Scientist: The target is an ASCH domain-containing protein from Eubacterium: MSAEELWNEFIQKYNINENKFEAWAFGENTKELTKLVLKGIKTATSSLYVLYENELLPKVDEYSILLDEYGNAKCIIKNKKVEIISFNKITEEHAFLEGESDRTLSTWRKIHQSFFTRCLEEKGMTFDEKMLVVCEQFNVVYKQ

The starting minibinder is: MERYYYELEVRLVEDARGRLYRAVTSYKFDARGELLEITLTVYRGPQLAAVFRFRDGRLVDPHFYELEDQ

The predicted pose of the binder on its target:
């Protein structure tokens, strides 16, 4: 199912007037993280502020279509909170909402430092604990 | 995977026999704002009537569906 098809079902079924959305997939462990979102376990995500470059930052009330590893649309999420927090100040609450593994902050730091290091290396950059993290909280508002 | 941005337009259109359709146009952009694809999806009520995709100003893979008159 394409992003357009899923969106068209959503707007028709619920009479949604919004005419804009984004579509994207998780940068790693796409299949597993997508399942966590569909189960309602993962309701937050993190990305590095520096890697946005000239792209628009996420905003509250924006809709996104979550894509799987094949680019297929799996669900529609709506942002309810967006915060920019340095990596070393990420909270236990945020780590729990991300829903990965044991949902603890220590595990979150291990997973995300490893992932962010790889992303930064592709850009010739080095990980720093003070780097700003774009933290999004969201809800699934539609899935088949 | 790259992030894509979509904008939509919805219009009511009428054929020569007076039947009403919903035409949904989707504009797909990349993160730099470049238009990648336009998709026109046509519905009659809840029924999907046709899908047209345009890339580089050219129609690709048009598909028409048989509609039930009820």
């Amino acid at each position: 199912m394409s992003a357009e098809e899923l969106w068209n079902e959503f707007i028709q079924k619920y009479n949604i007037n919004e005419n804009k959305f984004e579509a994207w997939a998780f940068g790693e462990n796409t299949k597993e993280l997508t399942k966590l979102v569909l189960k309602g376990i993962k309701t937050a995500t993190s990305s590095l502020y520096v890697l946005y470059e000239n792209e628009l930052l996420p905003k509250v009330d924006e809709y996104s279509i979550l894509l799987d590893e094949y680019g297929n649309a799996k669900c529609i999420i709506k942002n309810k909170k967006v915060e920019i927090i340095s990596f070393n100040k990420i909270t236990e609450e945020h780590a729990f909402l991300e829903g990965e593994s044991d949902r603890t902050l220590s595990t979150w730091r291990k997973i995300h430092q490893s992932f962010f290091t790889r992303c930064l290396e592709e850009k010739g950059m080095t990980f720093d604990e003070k780097m700003l993290v774009v933290c999004e909280q969201f809800n699934v508002v539609y899935k088949q | 995977m790259e992030r894509y941005y979509y904008e939509l337009e919805v219009r009511l259109v009428e054929d020569a026999r007076g039947r009403l359709y919903r035409a949904v146009t989707s504009y797909k952009f990349d993160a730099r704002g470049e238009l990648l694809e336009i998709t026109l999806t046509v519905y009659r009520g809840p029924q999907l009537a046709a899908v047209f995709r345009f890339r580089d100003g050219r129609l690709v893979d048009p598909h028409f569906y048989e509609l039930e008159d009820q």

Colleague: Every structure and binding outcome here is a prediction from a modelled interface, not a measurement.

Scientist: The first mutant changes binder leucine 8 to serine. Leu8, in the first strand, rests against target Trp7, Asn19 and Phe21, with a backbone hydrogen bond to Asn19. What happens?

Colleague: Predicted affinity increases, making this the incumbent, the design later mutants build on. Ser8 keeps only the backbone bond, but binder Arg22 and Ser26 gain packing against target Gln12 and Glu4, respectively. A smaller side chain may let the neighbouring strand settle closer.

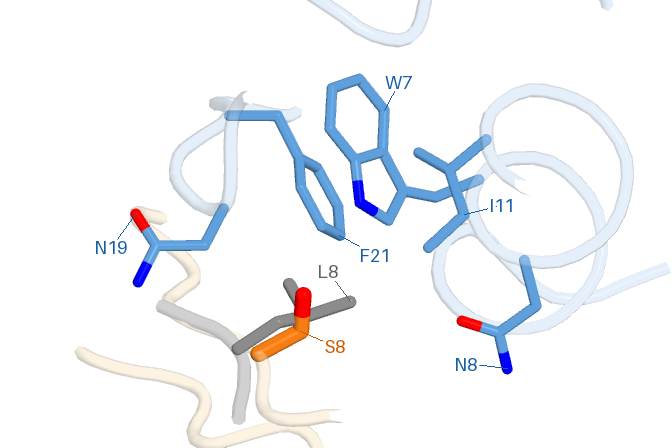
Leucine 8 to serine, with the old side chain gray, the new one orange, and target residues including Trp7, Asn19 and Phe21 blue. In every panel, a dashed line is a polar contact in that particular model; the text goes by what most predictions agree on, which may be fewer bonds.

Scientist: Binder Arg22 lies against target Gln12 and hydrogen-bonds to it. What about arginine 22 to asparagine?

Colleague: Predicted affinity is essentially unchanged, so the incumbent stays. Asn22 makes no lasting contact, suggesting that the arginine's interactions are dispensable.

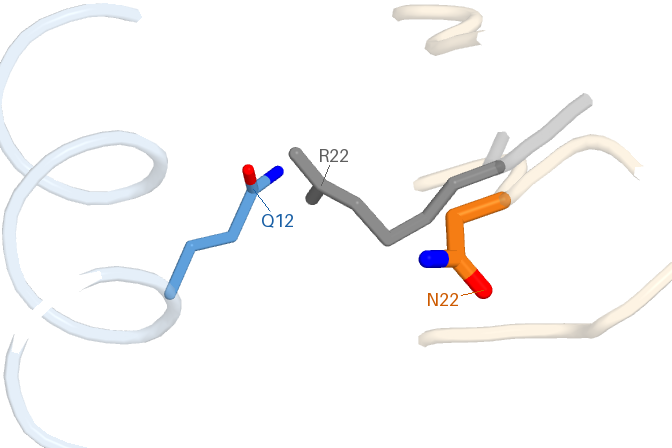
Arginine 22 to asparagine, beside target Gln12.

Scientist: And tyrosine 5 to aspartate? The binder's ring leans on target Glu22.

Colleague: That is a poorer predicted binder, and Tyr5 remains. Asp5 puts a negative charge beside Glu22. Repulsion and lost packing probably outweigh a new salt bridge between binder Arg3 and target Glu55.

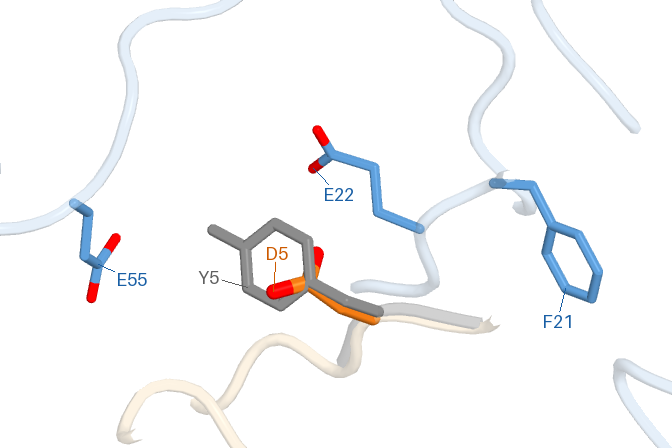
Tyrosine 5 to aspartate, with target Phe21, Glu22 and Glu55.

Scientist: Binder Ser8 pairs its backbone with target Asn19. How does serine 8 to threonine fare?

Colleague: Predicted affinity holds about level, so serine stays. Thr8 keeps the pairing and adds a hydrogen bond to the backbone of Asn19, apparently worth little. Either small hydroxyl side chain seems to fit.

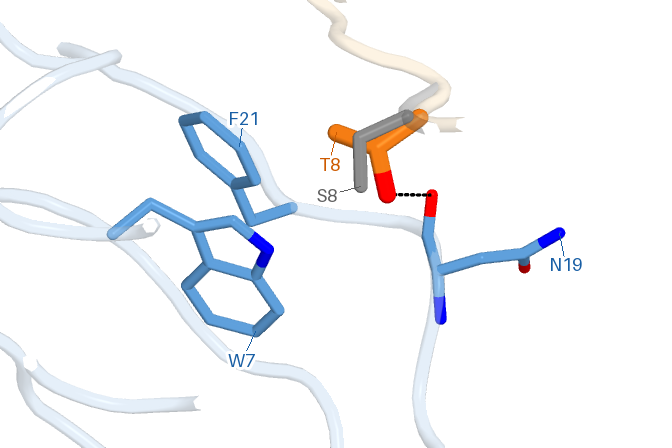
Serine 8 to threonine, with target Trp7, Asn19 and Phe21.

Scientist: What of valine 60 to isoleucine? This residue in the binder's fifth strand has no persistent target contact.

Colleague: The mutant is a comparable predicted binder and is not kept. Ile60 doesn't engage the target either, which likely explains the indifference.

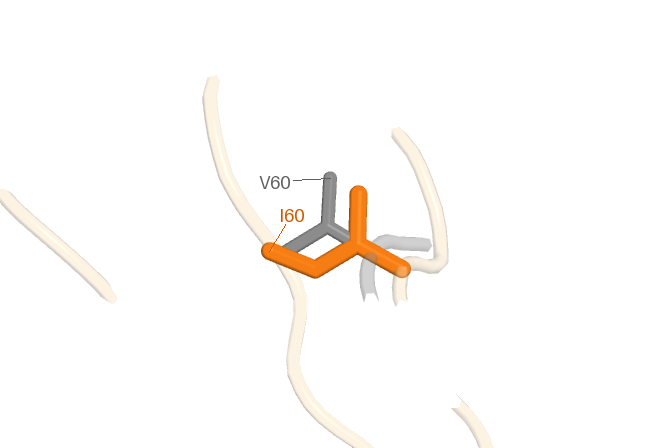
Valine 60 to isoleucine, with no target residue near enough to draw.

Scientist: Binder Tyr6 nestles against target Ala3, Glu4, Phe21 and Ala23, and pairs its backbone with Phe21. What does tyrosine 6 to arginine do?

Colleague: Predicted affinity decreases sharply, and the incumbent stands. The binder can no longer be placed reliably on the target. A flexible, charged chain is presumably a poor substitute for a ring on this largely nonpolar patch.

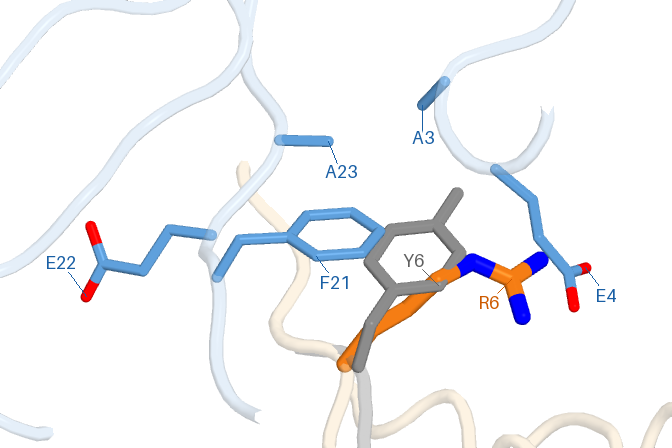
Tyrosine 6 to arginine, with target Ala3, Glu4, Phe21 and Ala23.

Scientist: Back at binder Tyr5, against target Glu22, what about tyrosine 5 to tryptophan?

Colleague: There is little change in predicted affinity, so tyrosine stays. Trp5 retains the packing, hydrogen-bonds to Glu22 and reaches target Glu55. The site seems to accept a larger ring without rewarding the added contacts.

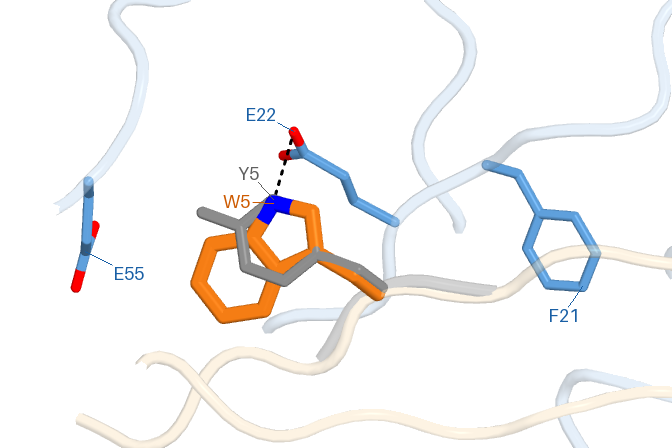
Tyrosine 5 to tryptophan, with target Phe21, Glu22 and Glu55.

Scientist: The next mutant combines tyrosine 5 to phenylalanine with tyrosine 43 to proline. These binder tyrosines touch target Glu22 and Asn8, respectively.

Colleague: It is a much poorer predicted binder, and neither replacement is kept. Phe5 still meets Glu22, but Pro43 loses Asn8. Binder Arg22 lets go of target Gln12, while binder Arg3 leaves target Trp24 for a salt bridge with Glu55 and a hydrogen bond to the Leu56 backbone. Binder Pro46 also meets target Glu9. Proline lacks a backbone amide hydrogen and may distort the third strand, though the replacements' effects cannot be separated.

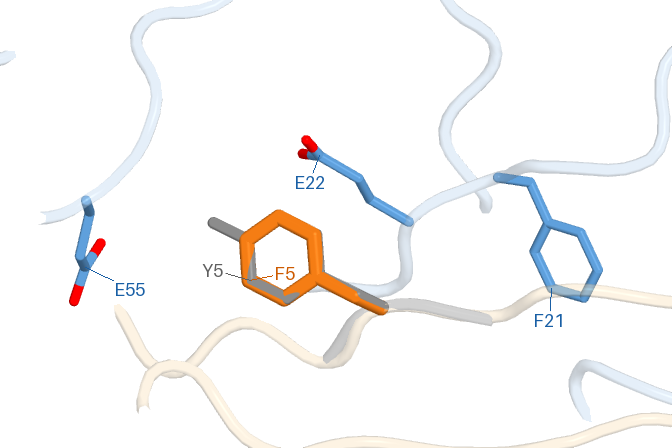
Tyrosine 5 to phenylalanine, with target Phe21, Glu22 and Glu55.

Scientist: How about tyrosine 4 to leucine together with isoleucine 38 to threonine? Binder Tyr4 shares a backbone hydrogen bond with target Ala23, while binder Ile38 has no regular partner on the target.

Colleague: This pair gives a better predicted binder and becomes the incumbent. Leu4 preserves the backbone bond, Thr38 remains unengaged, and binder Arg3 gains packing against target Glu22, its salt-bridge partner. That closer fit may help, but neither replacement can be credited alone.

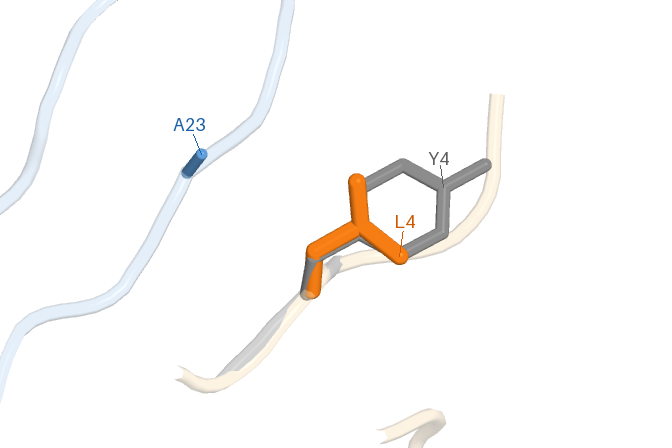
Tyrosine 4 to leucine, beside target Ala23.

Scientist: What follows from tyrosine 6 to glutamate, where the binder's ring covers target Ala3, Glu4, Phe21 and Ala23?

Colleague: A large decrease in predicted affinity, so Tyr6 stays. The binder sits differently, and Glu6 has no stable hold on the target. Losing the ring probably removes an anchor, and an acid near target Glu4 could add repulsion.

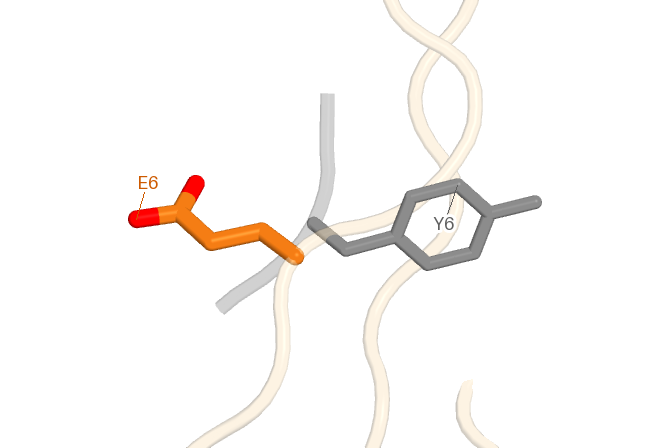
Tyrosine 6 to glutamate, with the old binder overlaid on the new pose and no target residue near enough to draw.

Scientist: And tyrosine 6 to histidine, on that same target patch?

Colleague: This too is a far poorer predicted binder and is dropped. No dependable bound arrangement emerges. Histidine is aromatic but smaller and more polar, so the replacements here together suggest a need for tyrosine's broad, mostly nonpolar face.

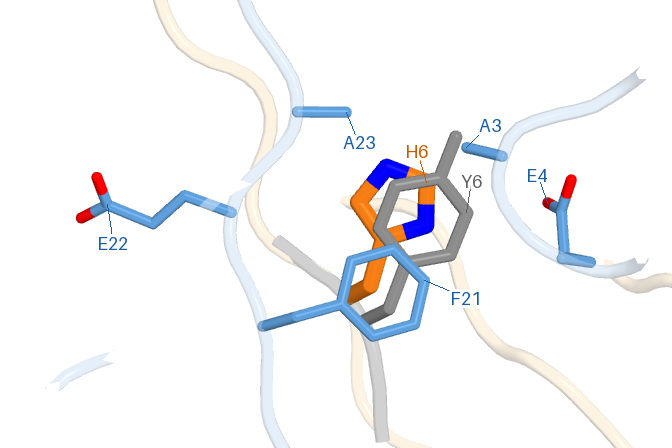
Tyrosine 6 to histidine, with target Ala3, Glu4, Phe21 and Ala23.

Scientist: Binder Glu7 lies along target Lys20. What happens with glutamate 7 to aspartate?

Colleague: Predicted affinity decreases, and Glu7 is retained. Yet Asp7 keeps the packing and forms a salt bridge with Lys20, while binder Ser8 gains a hydrogen bond to the backbone of target Asn19. These contacts don't explain the loss.

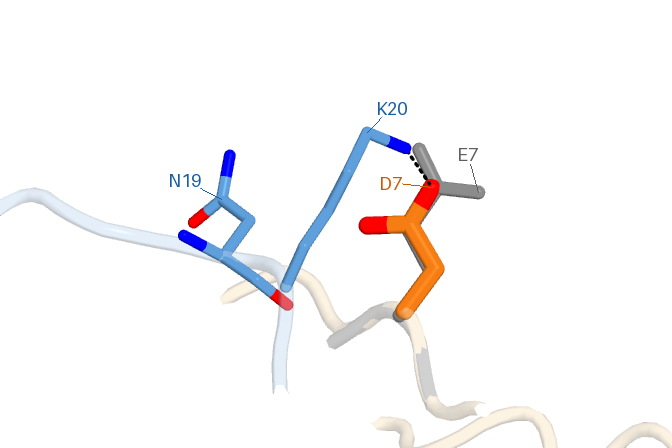
Glutamate 7 to aspartate, with target Asn19 and Lys20.

Scientist: In the third strand, binder Glu37 sits near another negative charge, target Glu4. What about glutamate 37 to lysine?

Colleague: Predicted affinity decreases greatly, leaving the incumbent in place. Lys37 only grazes Glu4 and forms no salt bridge. Reversing the charge looks attractive on paper, and the contacts leave the penalty unexplained.

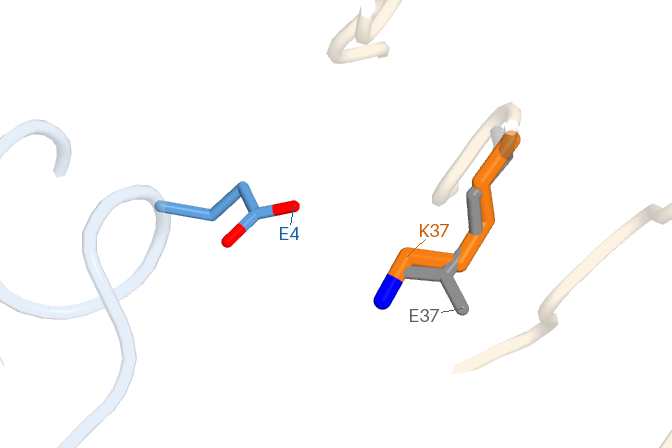
Glutamate 37 to lysine, beside target Glu4.

Scientist: Binder Glu2, in a loop, just brushes target Ala23 and Glu55. How does glutamate 2 to glutamine do?

Colleague: It leaves predicted affinity about where it is and isn't carried forward. Gln2 makes the same faint contacts, so the charge probably matters little here.

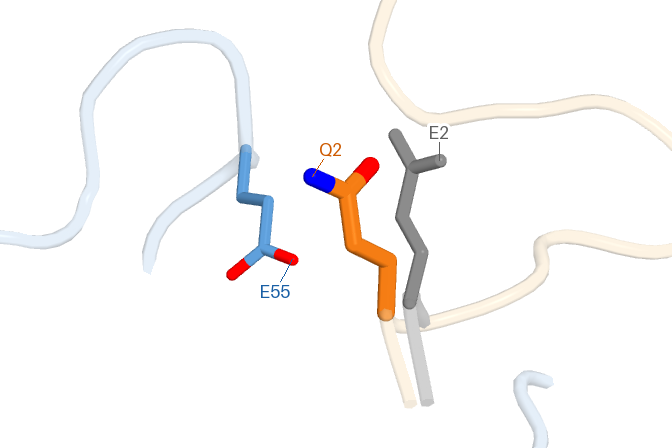
Glutamate 2 to glutamine, beside target Glu55.

Scientist: And threonine 41 to histidine? Binder Thr41, in the third strand, makes only glancing contact with target Asn8.

Colleague: Predicted affinity increases, and His41 joins the incumbent. Its ring rests against Glu4 and Glu5 on the target's helix, probably spanning a gap that threonine is too short to fill.

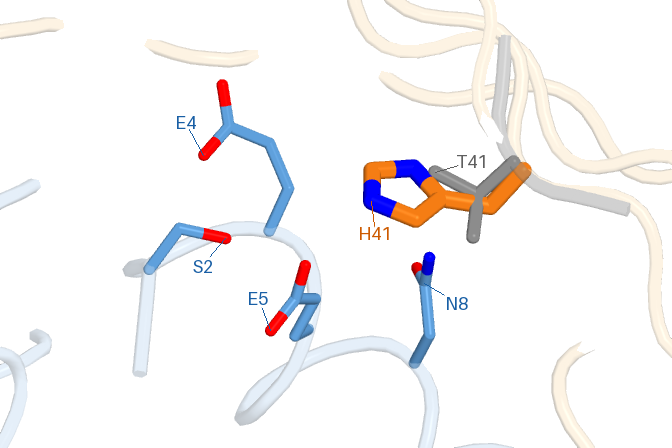
Threonine 41 to histidine, with target Ser2, Glu4, Glu5 and Asn8.

Scientist: Returning to binder Glu7, alongside target Lys20, what does glutamate 7 to arginine give?

Colleague: A much poorer predicted binder, which is set aside. Its placement on the target is too uncertain to read contacts from. Repulsion from Lys20 is plausible, but aspartate also falls short, so charge alone cannot account for this position's preference.

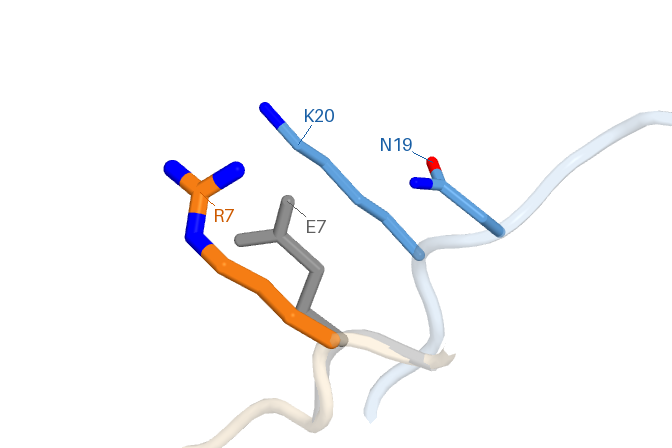
Glutamate 7 to arginine, overlaid on the earlier design's pose, with target Asn19 and Lys20.

Scientist: Which design is best overall?

Colleague: The one carrying tyrosine 4 to leucine, leucine 8 to serine, isoleucine 38 to threonine and threonine 41 to histidine. It is a far better predicted binder than the start, with a confidently modelled interface. Its sequence is: MERLYYESEVRLVEDARGRLYRAVTSYKFDARGELLETTLHVYRGPQLAAVFRFRDGRLVDPHFYELEDQ

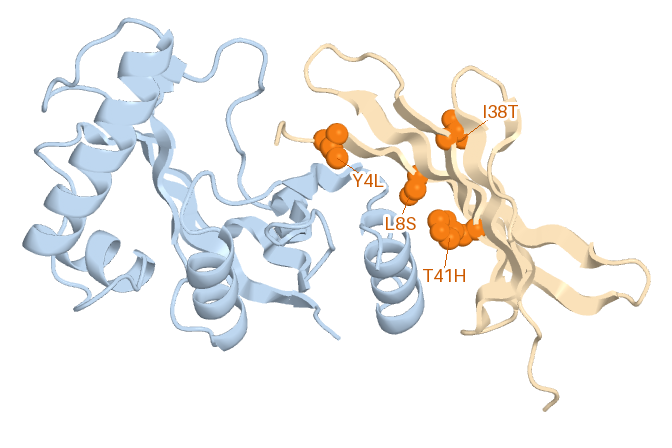
The final complex, with the target pale blue, the binder pale orange and side chains that differ from the start as orange spheres.

Scientist: So what does this target want from a binder?

Colleague: The predictions favor a strand whose positions 4, 6 and 8 pair backbones with target Ala23, Phe21 and Asn19. Along that binder strand, they favor tyrosine at 6 above all, an aromatic ring at 5 against target Glu22, glutamate at 7 along target Lys20, and a small residue, serine or threonine, at 8. Binder Arg3 adds a salt bridge to target Glu22, while binder Leu4 and Thr38 are supported only as a pair.

The neighbouring binder strands cover the target's helix, with His41 favored against target Glu4 and Glu5, and binder Tyr43 meeting target Asn8. In the binder, the predictions argue against aspartate at 5, charged or smaller polar residues at 6, aspartate or arginine at 7, lysine at 37, and probably proline at 43. An added hydrogen bond or salt bridge does not by itself promise higher predicted affinity.